# A Minibinder Against a Complex 1 LYR Protein Domain-Containing Protein

The target is the Complex 1 LYR protein domain-containing protein from Agaricomycetes.

Target sequence: MASQPTRLRVLALYKELHRLGRDYDPSYNFHGKLRRMFEKNKDLTDEAEIEKAIKFGEYIKNETLALYSLRKYRHLRRMYPPNTKPDS

Starting design of the binder: SKLSLEELKYLLEDLLMDLIMMREIIGGEEEGYGYVFLNAPPNMTKEEAIKFIMKIIDETVEEIKKRLEENPEYKKKFEELFKEYEYLKKIVNQ

A model of the two together, with the target as the first chain:
Amino acid sequence: MASQPTRLRVLALYKELHRLGRDYDPSYNFHGKLRRMFEKNKDLTDEAEIEKAIKFGEYIKNETLALYSLRKYRHLRRMYPPNTKPDS
Amino acid sequence: SKLSLEELKYLLEDLLMDLIMMREIIGGEEEGYGYVFLNAPPNMTKEEAIKFIMKIIDETVEEIKKRLEENPEYKKKFEELFKEYEYLKKIVNQ
């Protein structure tokens, strides 16, 4: 059984990913893939394998955040088009 | 302010994750496989999934209340979660 700090770390990561998935393309089934990934790993007891799984989840989080930052930038450009005033 | 079944399901899943995390903070020990965050099998309808998740939420809240009796310093941390729980429970039971 994993330690409490590790269990809390996994729970926090899952919640972060679950919240991020809300804004993902629904056709991708982000939440279904997330559930299956964590279900596959839920019985791990080897700390090295648990750490590897956490690192993969953190990688997915960071990639998703990067995608959302690009989408936010494109959205802001459309709502607030650049002005033609060169002094700024 | 209308909640679709998909939005309601998402909010219930989010609430359950918060409740499980806070339960871990209070009790934190002898939890068997405490990583069970998956609430609805994929083959359920949205309405069935909502009822299933709500049942797990109710059970988790009862466990938290027991732990709060022994750890009253955490009661403030749960006030907002319990408000959300009561709100969503009313919507599910309508």

Every structure and every outcome below is computed by a structure prediction model; no assay has measured any of it.

## The acidic residues of helix 1

The first mutant changes two residues of the starting design, which serves as the first incumbent. D14->N falls in the binder's helix 1, where D14 forms a salt bridge with the target's R19. F37->Y falls in helix 2, where F37 has no steady contact. Carrying both mutations, the binder is predicted to attach to the target less firmly, and the incumbent stays. The model settles on no clear pose, so there are no new contacts to read. Asparagine has no charge to pair with R19, which probably contributes.

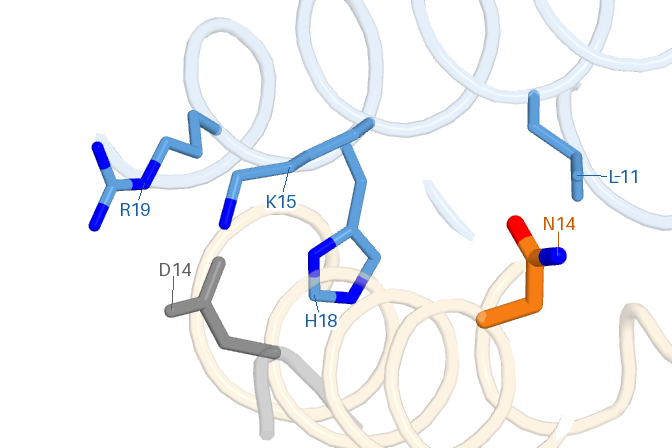
D14->N laid onto the earlier design's pose, with the old side chain in gray, the new one in orange and the target's L11, K15, H18 and R19 in blue. In every panel, a dashed line is a polar contact in that particular model; the text goes by what most predictions agree on, which may be fewer bonds.

The second mutant carries D18->N and Y35->E. In helix 1, D18 packs against the target's K15 and pairs with its charge; in helix 2, Y35 packs on R7. Where these two mutations are made, the binder's predicted affinity slips, and the incumbent is kept. Again the model commits to no pose. The lost charge opposite K15 is a likely factor, though Y35->E changes at the same time.

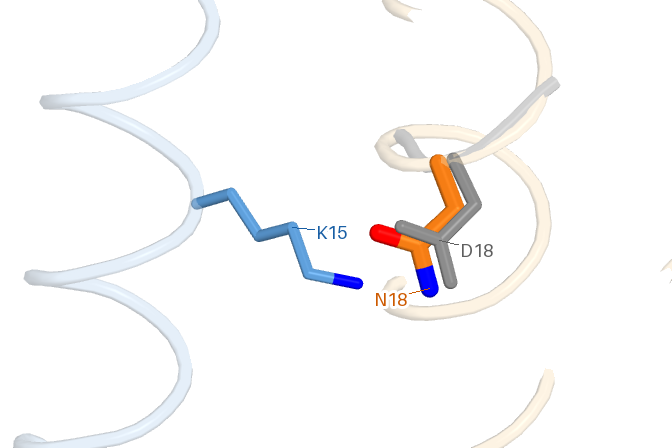
D18->N laid onto the earlier design's pose, with the target's K15.

The next mutant combines E24->Q, E30->Q and L38->H. E24, in helix 1, has a salt bridge with the target's R7, a backbone hydrogen bond to Q4 and packing on L8. E30, in the loop after helix 1, only grazes M1, and L38, in helix 2, packs on Y14. Introducing the three together is predicted to lower binding to the target, so nothing carries forward. No reliable pose emerges. Glutamine cannot keep the charge pairing with R7, which may matter here.

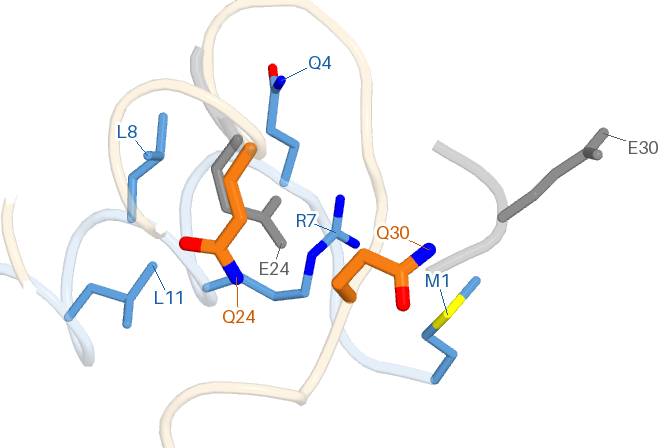
E24->Q and E30->Q laid onto the earlier design's pose, with the target's M1, Q4, R7, L8 and L11.

## Position 10 and the start of helix 2

Y10->F is made near the start of helix 1, where Y10 packs on the target's H18, R22 and H31. A40->I accompanies it in the loop after helix 2, where A40 lightly touches R35. Carrying both, the binder is predicted to attach more firmly, and this mutant becomes the incumbent. F10 packs on H18, R19 and R22, while I40 and L38 each make a backbone hydrogen bond to R35. The ring at position 10 evidently does not need its hydroxyl, though the two mutations are not separated.

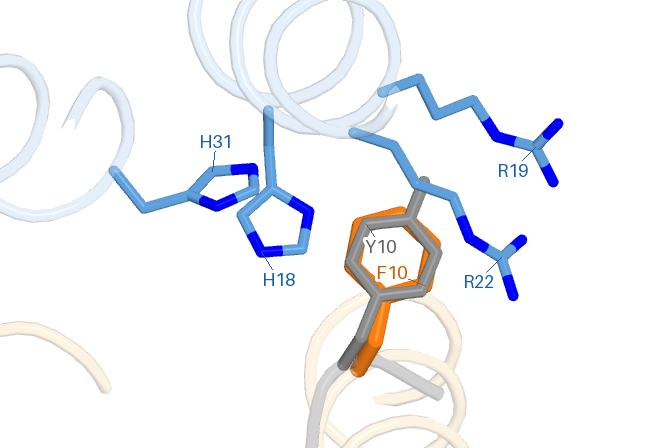
Y10->F, with the target's H18, R19, R22 and H31.

Three mutations come next: I25->Q, G34->Y and P41->D. I25, late in helix 1, packs on the target's L8; G34, opening helix 2, barely reaches L11; P41, in the following loop, grazes R35. Where they are made together, predicted affinity climbs, and all three are carried forward. Q25 still packs on L8, Y34 now packs on R7 and L11, and D41 has no steady contact. The large tyrosine side chain, where glycine has none, probably helps, but it is not tested alone.

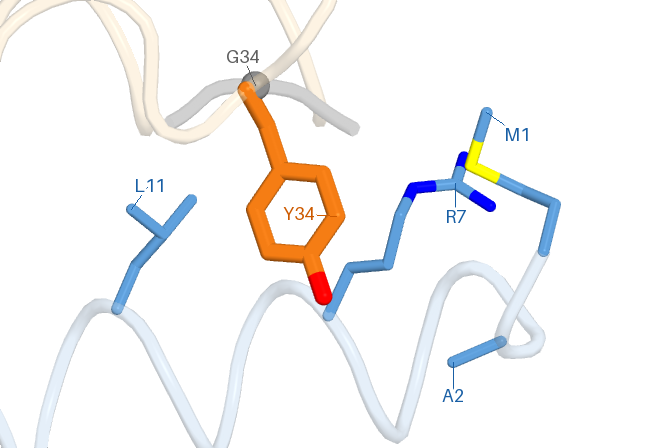
G34->Y, with the target's M1, A2, R7 and L11.

The following mutant alters three aromatics: Y33->F, Y35->V and F37->Y. In the incumbent, Y33 has no steady contact, Y35 packs on the target's K42, and F37 packs on L11 and Y14 with a backbone hydrogen bond to R35. Introducing this set is predicted to lower binding, and the incumbent holds. F33 gains L11, but V35 loses K42, and Y37 retains only Y14. Valine is smaller than tyrosine and has no ring, a plausible reason for the loss at K42.

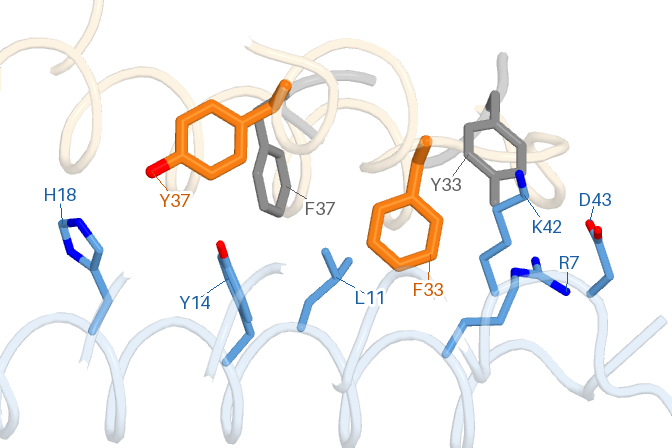
F37->Y and Y33->F, with the target's R7, L11, Y14, H18, K42 and D43.

F10->L, E24->I and L38->E are then combined. F10 packs on the target's H18, R19, R22 and H31; E24 holds its salt bridge with R7, its backbone hydrogen bond to Q4 and its packing on L8; L38 packs on F38 and E39. Carrying these mutations, the binder is expected to attach less firmly, and none is retained. L10 keeps only H18 and H31, and I24 packs on Q4 and L8 without any charge for R7. E38 does gain a salt bridge with K42, but this evidently does not compensate.

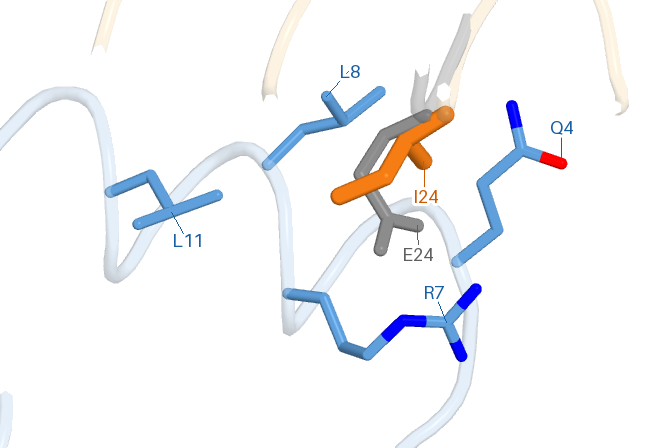
E24->I, with the target's Q4, R7, L8 and L11.

## The middle of helix 1

M17->F is made at the centre of helix 1, where M17 packs on the target's Y14, K15 and H18. N39->K in helix 2 and R67->K in helix 3 join it; neither old residue has a steady contact. Where the three are made, predicted affinity climbs, and this mutant is the new incumbent. F17 packs on the same three residues, K39 lightly touches R35, and K67 touches nothing. Elsewhere, E24 and Y33 pack on R7, and Y34 on Y14. An aromatic ring suits the site at position 17, though its share of the gain is not isolated.

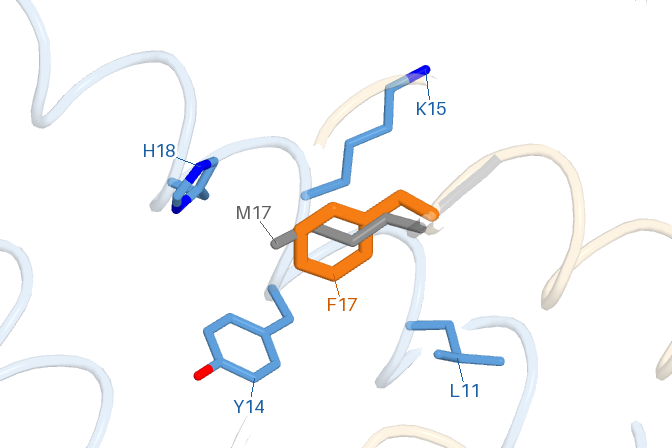
M17->F, with the target's L11, Y14, K15 and H18.

The next mutant has I20->Q in helix 1, where I20 packs on the target's L11, with T45->S in a loop and I56->K in helix 3, both away from steady contact. Introducing all three is predicted to lower binding greatly, and the incumbent remains. The model finds no dependable pose, so the contacts cannot say which mutation is responsible.

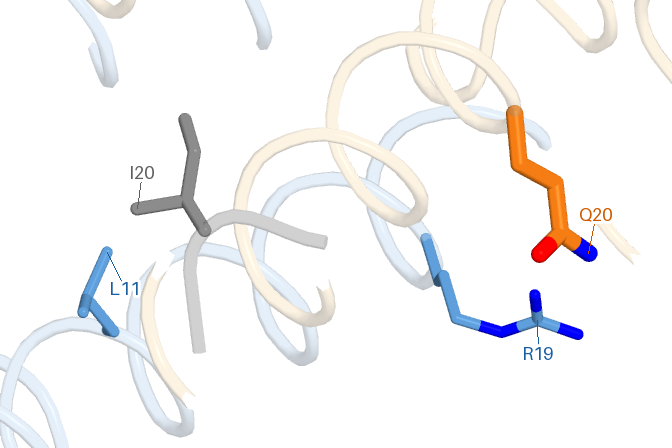
I20->Q laid onto the earlier design's pose, with the target's L11 and R19.

F17->V, G27->R and Y34->F follow. F17 packs on the target's Y14, K15 and H18; G27, in the loop after helix 1, brushes Q4; Y34 packs on V10, Y14, F38 and K42, and its side chain hydrogen-bonds to the backbone of F38. Carrying the three, the binder is predicted to attach less firmly, and the incumbent is unchanged. V17 loses H18, R27 touches nothing steadily, and F34 shifts to R7 and L11. Without a hydroxyl, F34 cannot make the hydrogen bond to F38, a likely part of the cost.

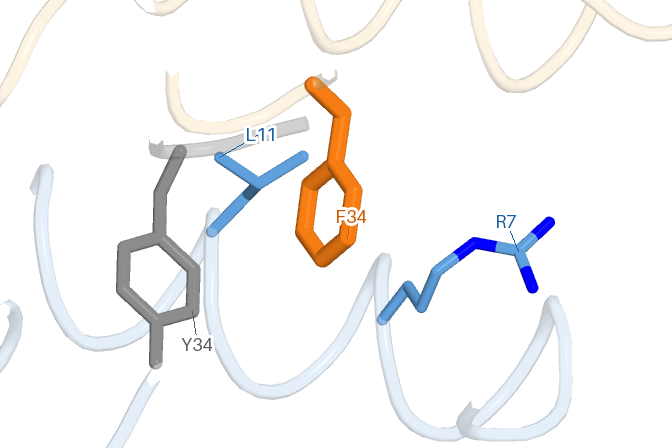
Y34->F, with the old binder laid onto the new pose and the target's R7 and L11.

Another mutant joins F10->L, E13->N and Y35->F. F10 packs on the target's H18, R19 and R22; E13, also in helix 1, packs on H18 and hydrogen-bonds to it; Y35 packs on K42 and hydrogen-bonds to its backbone. Where these are made, predicted affinity falls sharply, and the incumbent stands. No credible pose results. Leucine lacks the ring of F10, and phenylalanine lacks the hydroxyl of Y35, so several contacts are probably weakened at once.

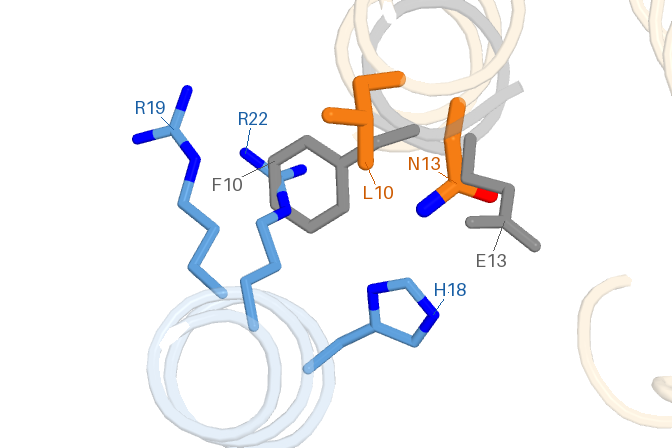
F10->L and E13->N, with the target's H18, R19 and R22.

I20->Q now returns with different partners: E29->S in the loop after helix 1 and I57->A in helix 3. I20 packs on the target's L11, while E29 and I57 have no steady contact. Introducing this combination is predicted to raise binding, and it becomes the incumbent. Q20 packs on L11 as I20 does, and S29 and A57 remain clear of the target. The contacts do not explain the gain, but they do show that glutamine at position 20 is compatible with a sound predicted pose.

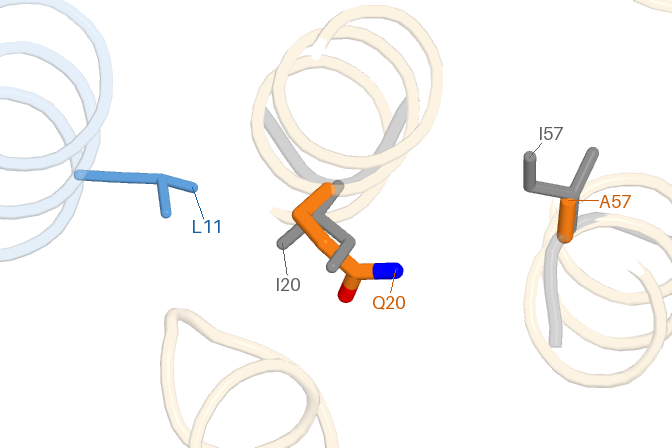
I20->Q and I57->A, with the target's L11.

## Both helices and the loop between them

F10->E, S29->Y and L38->K are made together. F10 packs on the target's H18, R19 and R22; S29 has no steady contact; L38 packs on E39 and K42, with a backbone hydrogen bond to R35. Carrying them, the binder is predicted to attach far less firmly, and the incumbent stays. The pose is not resolved. K38 would place a positive charge near R35 and K42, which is probably unfavourable, and E10 gives up the aromatic ring.

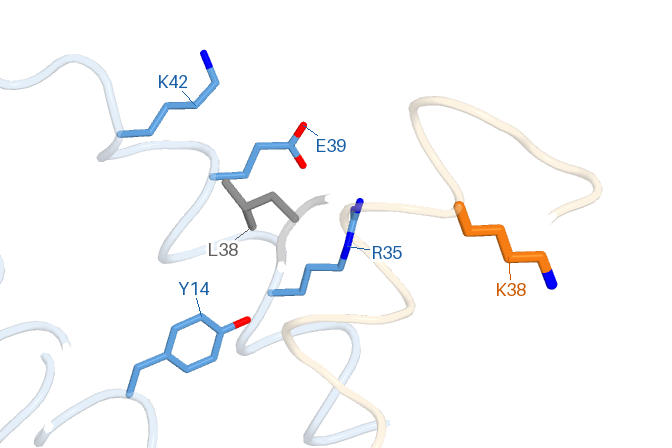
L38->K laid onto the earlier design's pose, with the target's Y14, R35, E39 and K42.

D18->E, Q20->L and Q25->D all lie along helix 1. D18 has a salt bridge with the target's K15, Q20 packs on L11, and Q25 packs on L8 with a backbone hydrogen bond to Q4. Where they are made, predicted affinity drops steeply, and none is adopted. The binder takes up a different pose: E18 hydrogen-bonds to H18, L20 has no steady contact, and D25 pairs with R19 and R22. The added negative charge at position 25 may favour this other arrangement.

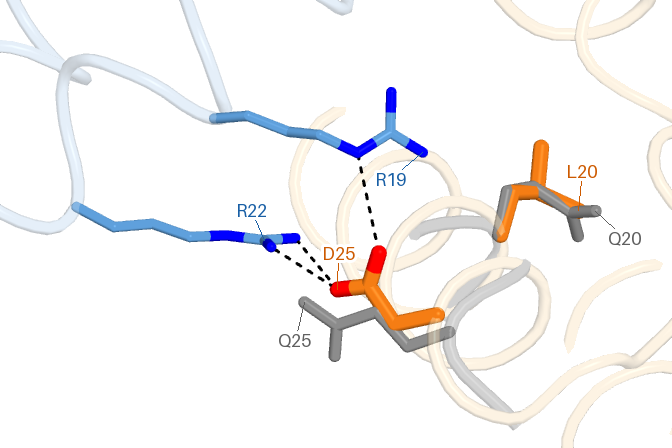
Q25->D and Q20->L, with the old binder laid onto the new pose and the target's R19 and R22.

The next mutant carries Q20->E, Y33->H and P42->V. Q20 packs on the target's L11; Y33, in the loop before helix 2, packs on R7, V10 and L11; P42, in the loop after helix 2, packs on R35. Introducing the set is predicted to lower binding severely, leaving the incumbent in place. E20 scarcely reaches L11, H33 loses all steady contact, and V42 keeps R35. A charged side chain is a poor match for the greasy L11, which likely contributes.

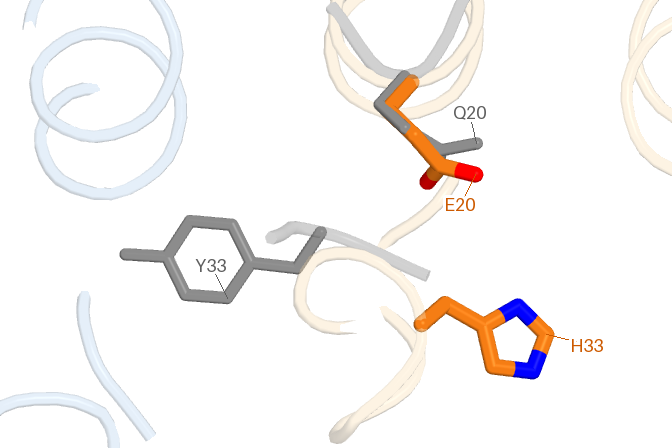
Y33->H and Q20->E, with the old binder laid onto the new pose; no target residue is close enough to be drawn.

F17->I, M21->L and Y35->E are tried next. F17 packs on the target's Y14, K15 and H18; M21, one turn further along helix 1, packs on L11 and A12; Y35 packs on K42 and hydrogen-bonds to its backbone. Carrying these, the binder is expected to attach far less firmly, and the incumbent is retained. I17 keeps all three neighbours and L21 loses A12, while E35 sits near the target's D43. Repulsion between those two negative charges is a likely cost.

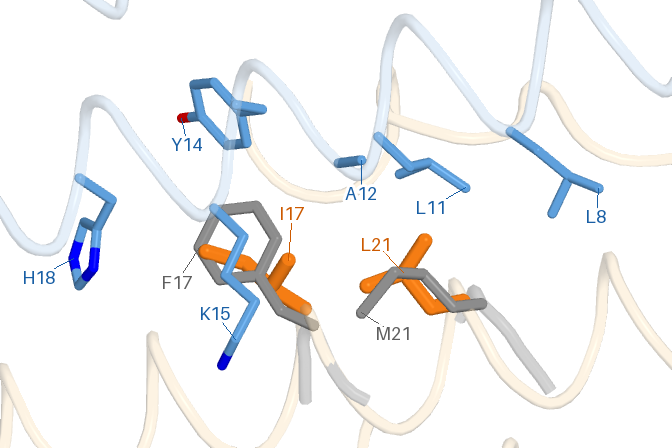
F17->I and M21->L, with the target's L8, L11, A12, Y14, K15 and H18.

F17->V recurs, now with L38->E and I40->P. F17 packs on the target's Y14, K15 and H18; L38 packs on E39 and K42, with a backbone hydrogen bond to R35; I40 grazes R35. Where the three are made, predicted affinity slips, and the incumbent persists. V17 again loses H18, E38 forms a salt bridge with K42, and P40 has no steady contact. The smaller valine probably fills less of the space at position 17.

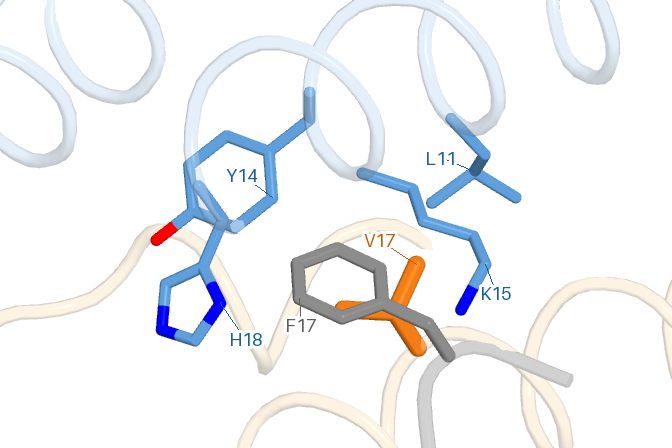
F17->V, with the target's L11, Y14, K15 and H18.

E7->K and E13->K reverse two charges in helix 1, and Y33->F removes a hydroxyl in the loop. E7 barely touches the target's R22, E13 packs on and hydrogen-bonds to H18, and Y33 packs on R7, V10 and L11. Introducing all three is predicted to lower binding drastically, so the incumbent is kept. No trustworthy pose forms. Two new positive charges facing a target surface rich in arginine and lysine are a probable cause.

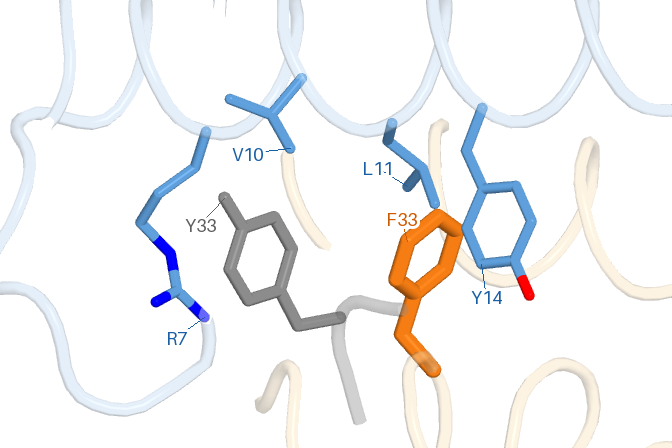
Y33->F laid onto the earlier design's pose, with the target's R7, V10, L11 and Y14.

The overall best is therefore the mutant that introduced I20->Q, E29->S and I57->A, built on the earlier gains. It is predicted to bind far more firmly than the starting design.

Final design: SKLSLEELKFLLEDLLFDLQMMREQIGGSEEGYYYVFLKIDPNMTKEEAIKFIMKIADETVEEIKKKLEENPEYKKKFEELFKEYEYLKKIVNQ

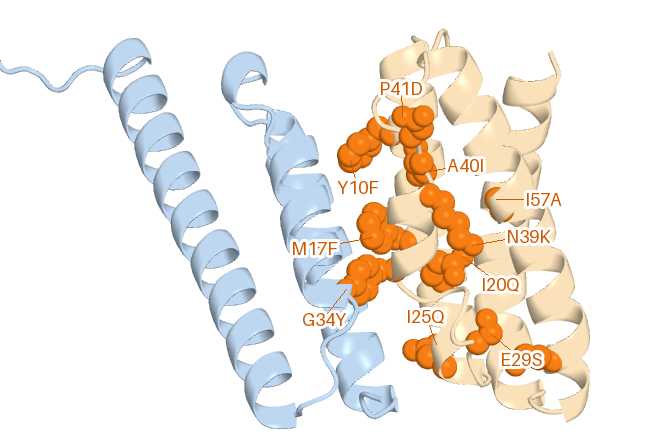
The whole final complex, with the target in pale blue, the binder in pale orange and the side chains that differ from the start as orange spheres.

## What this target wants from a binder

The predictions favor a helix 1 that sets negative charge against the target's basic residues: D14 against R19, D18 against K15 and E24 against R7, with E13 hydrogen-bonding to H18. Every mutant that alters one of these scores worse in the predictions, though always alongside other mutations.

Between the charges, the same helix favors aromatic rings. Phenylalanine at position 10 packs on H18, R19 and R22, and at position 17 on Y14, K15 and H18; leucine or glutamate at 10, and valine or isoleucine at 17, appear only in weaker predictions. Position 20, beside L11, accepts glutamine, but its outcome depends on the accompanying mutations, and the mutants with leucine or glutamate there fare far worse.

Around helix 2, tyrosines at 33, 34 and 35 are favored: they combine packing with, at 34 and 35, side-chain hydrogen bonds to the backbones of F38 and K42. L38 is best left alone, since histidine, glutamate and lysine all accompany losses, even when glutamate gains a salt bridge with K42.

What to avoid, on these predictions, is positive charge facing the basic surface, negative charge near D43, and small side chains where a ring now packs. Because the mutations come in groups, each lesson about a single position remains an inference.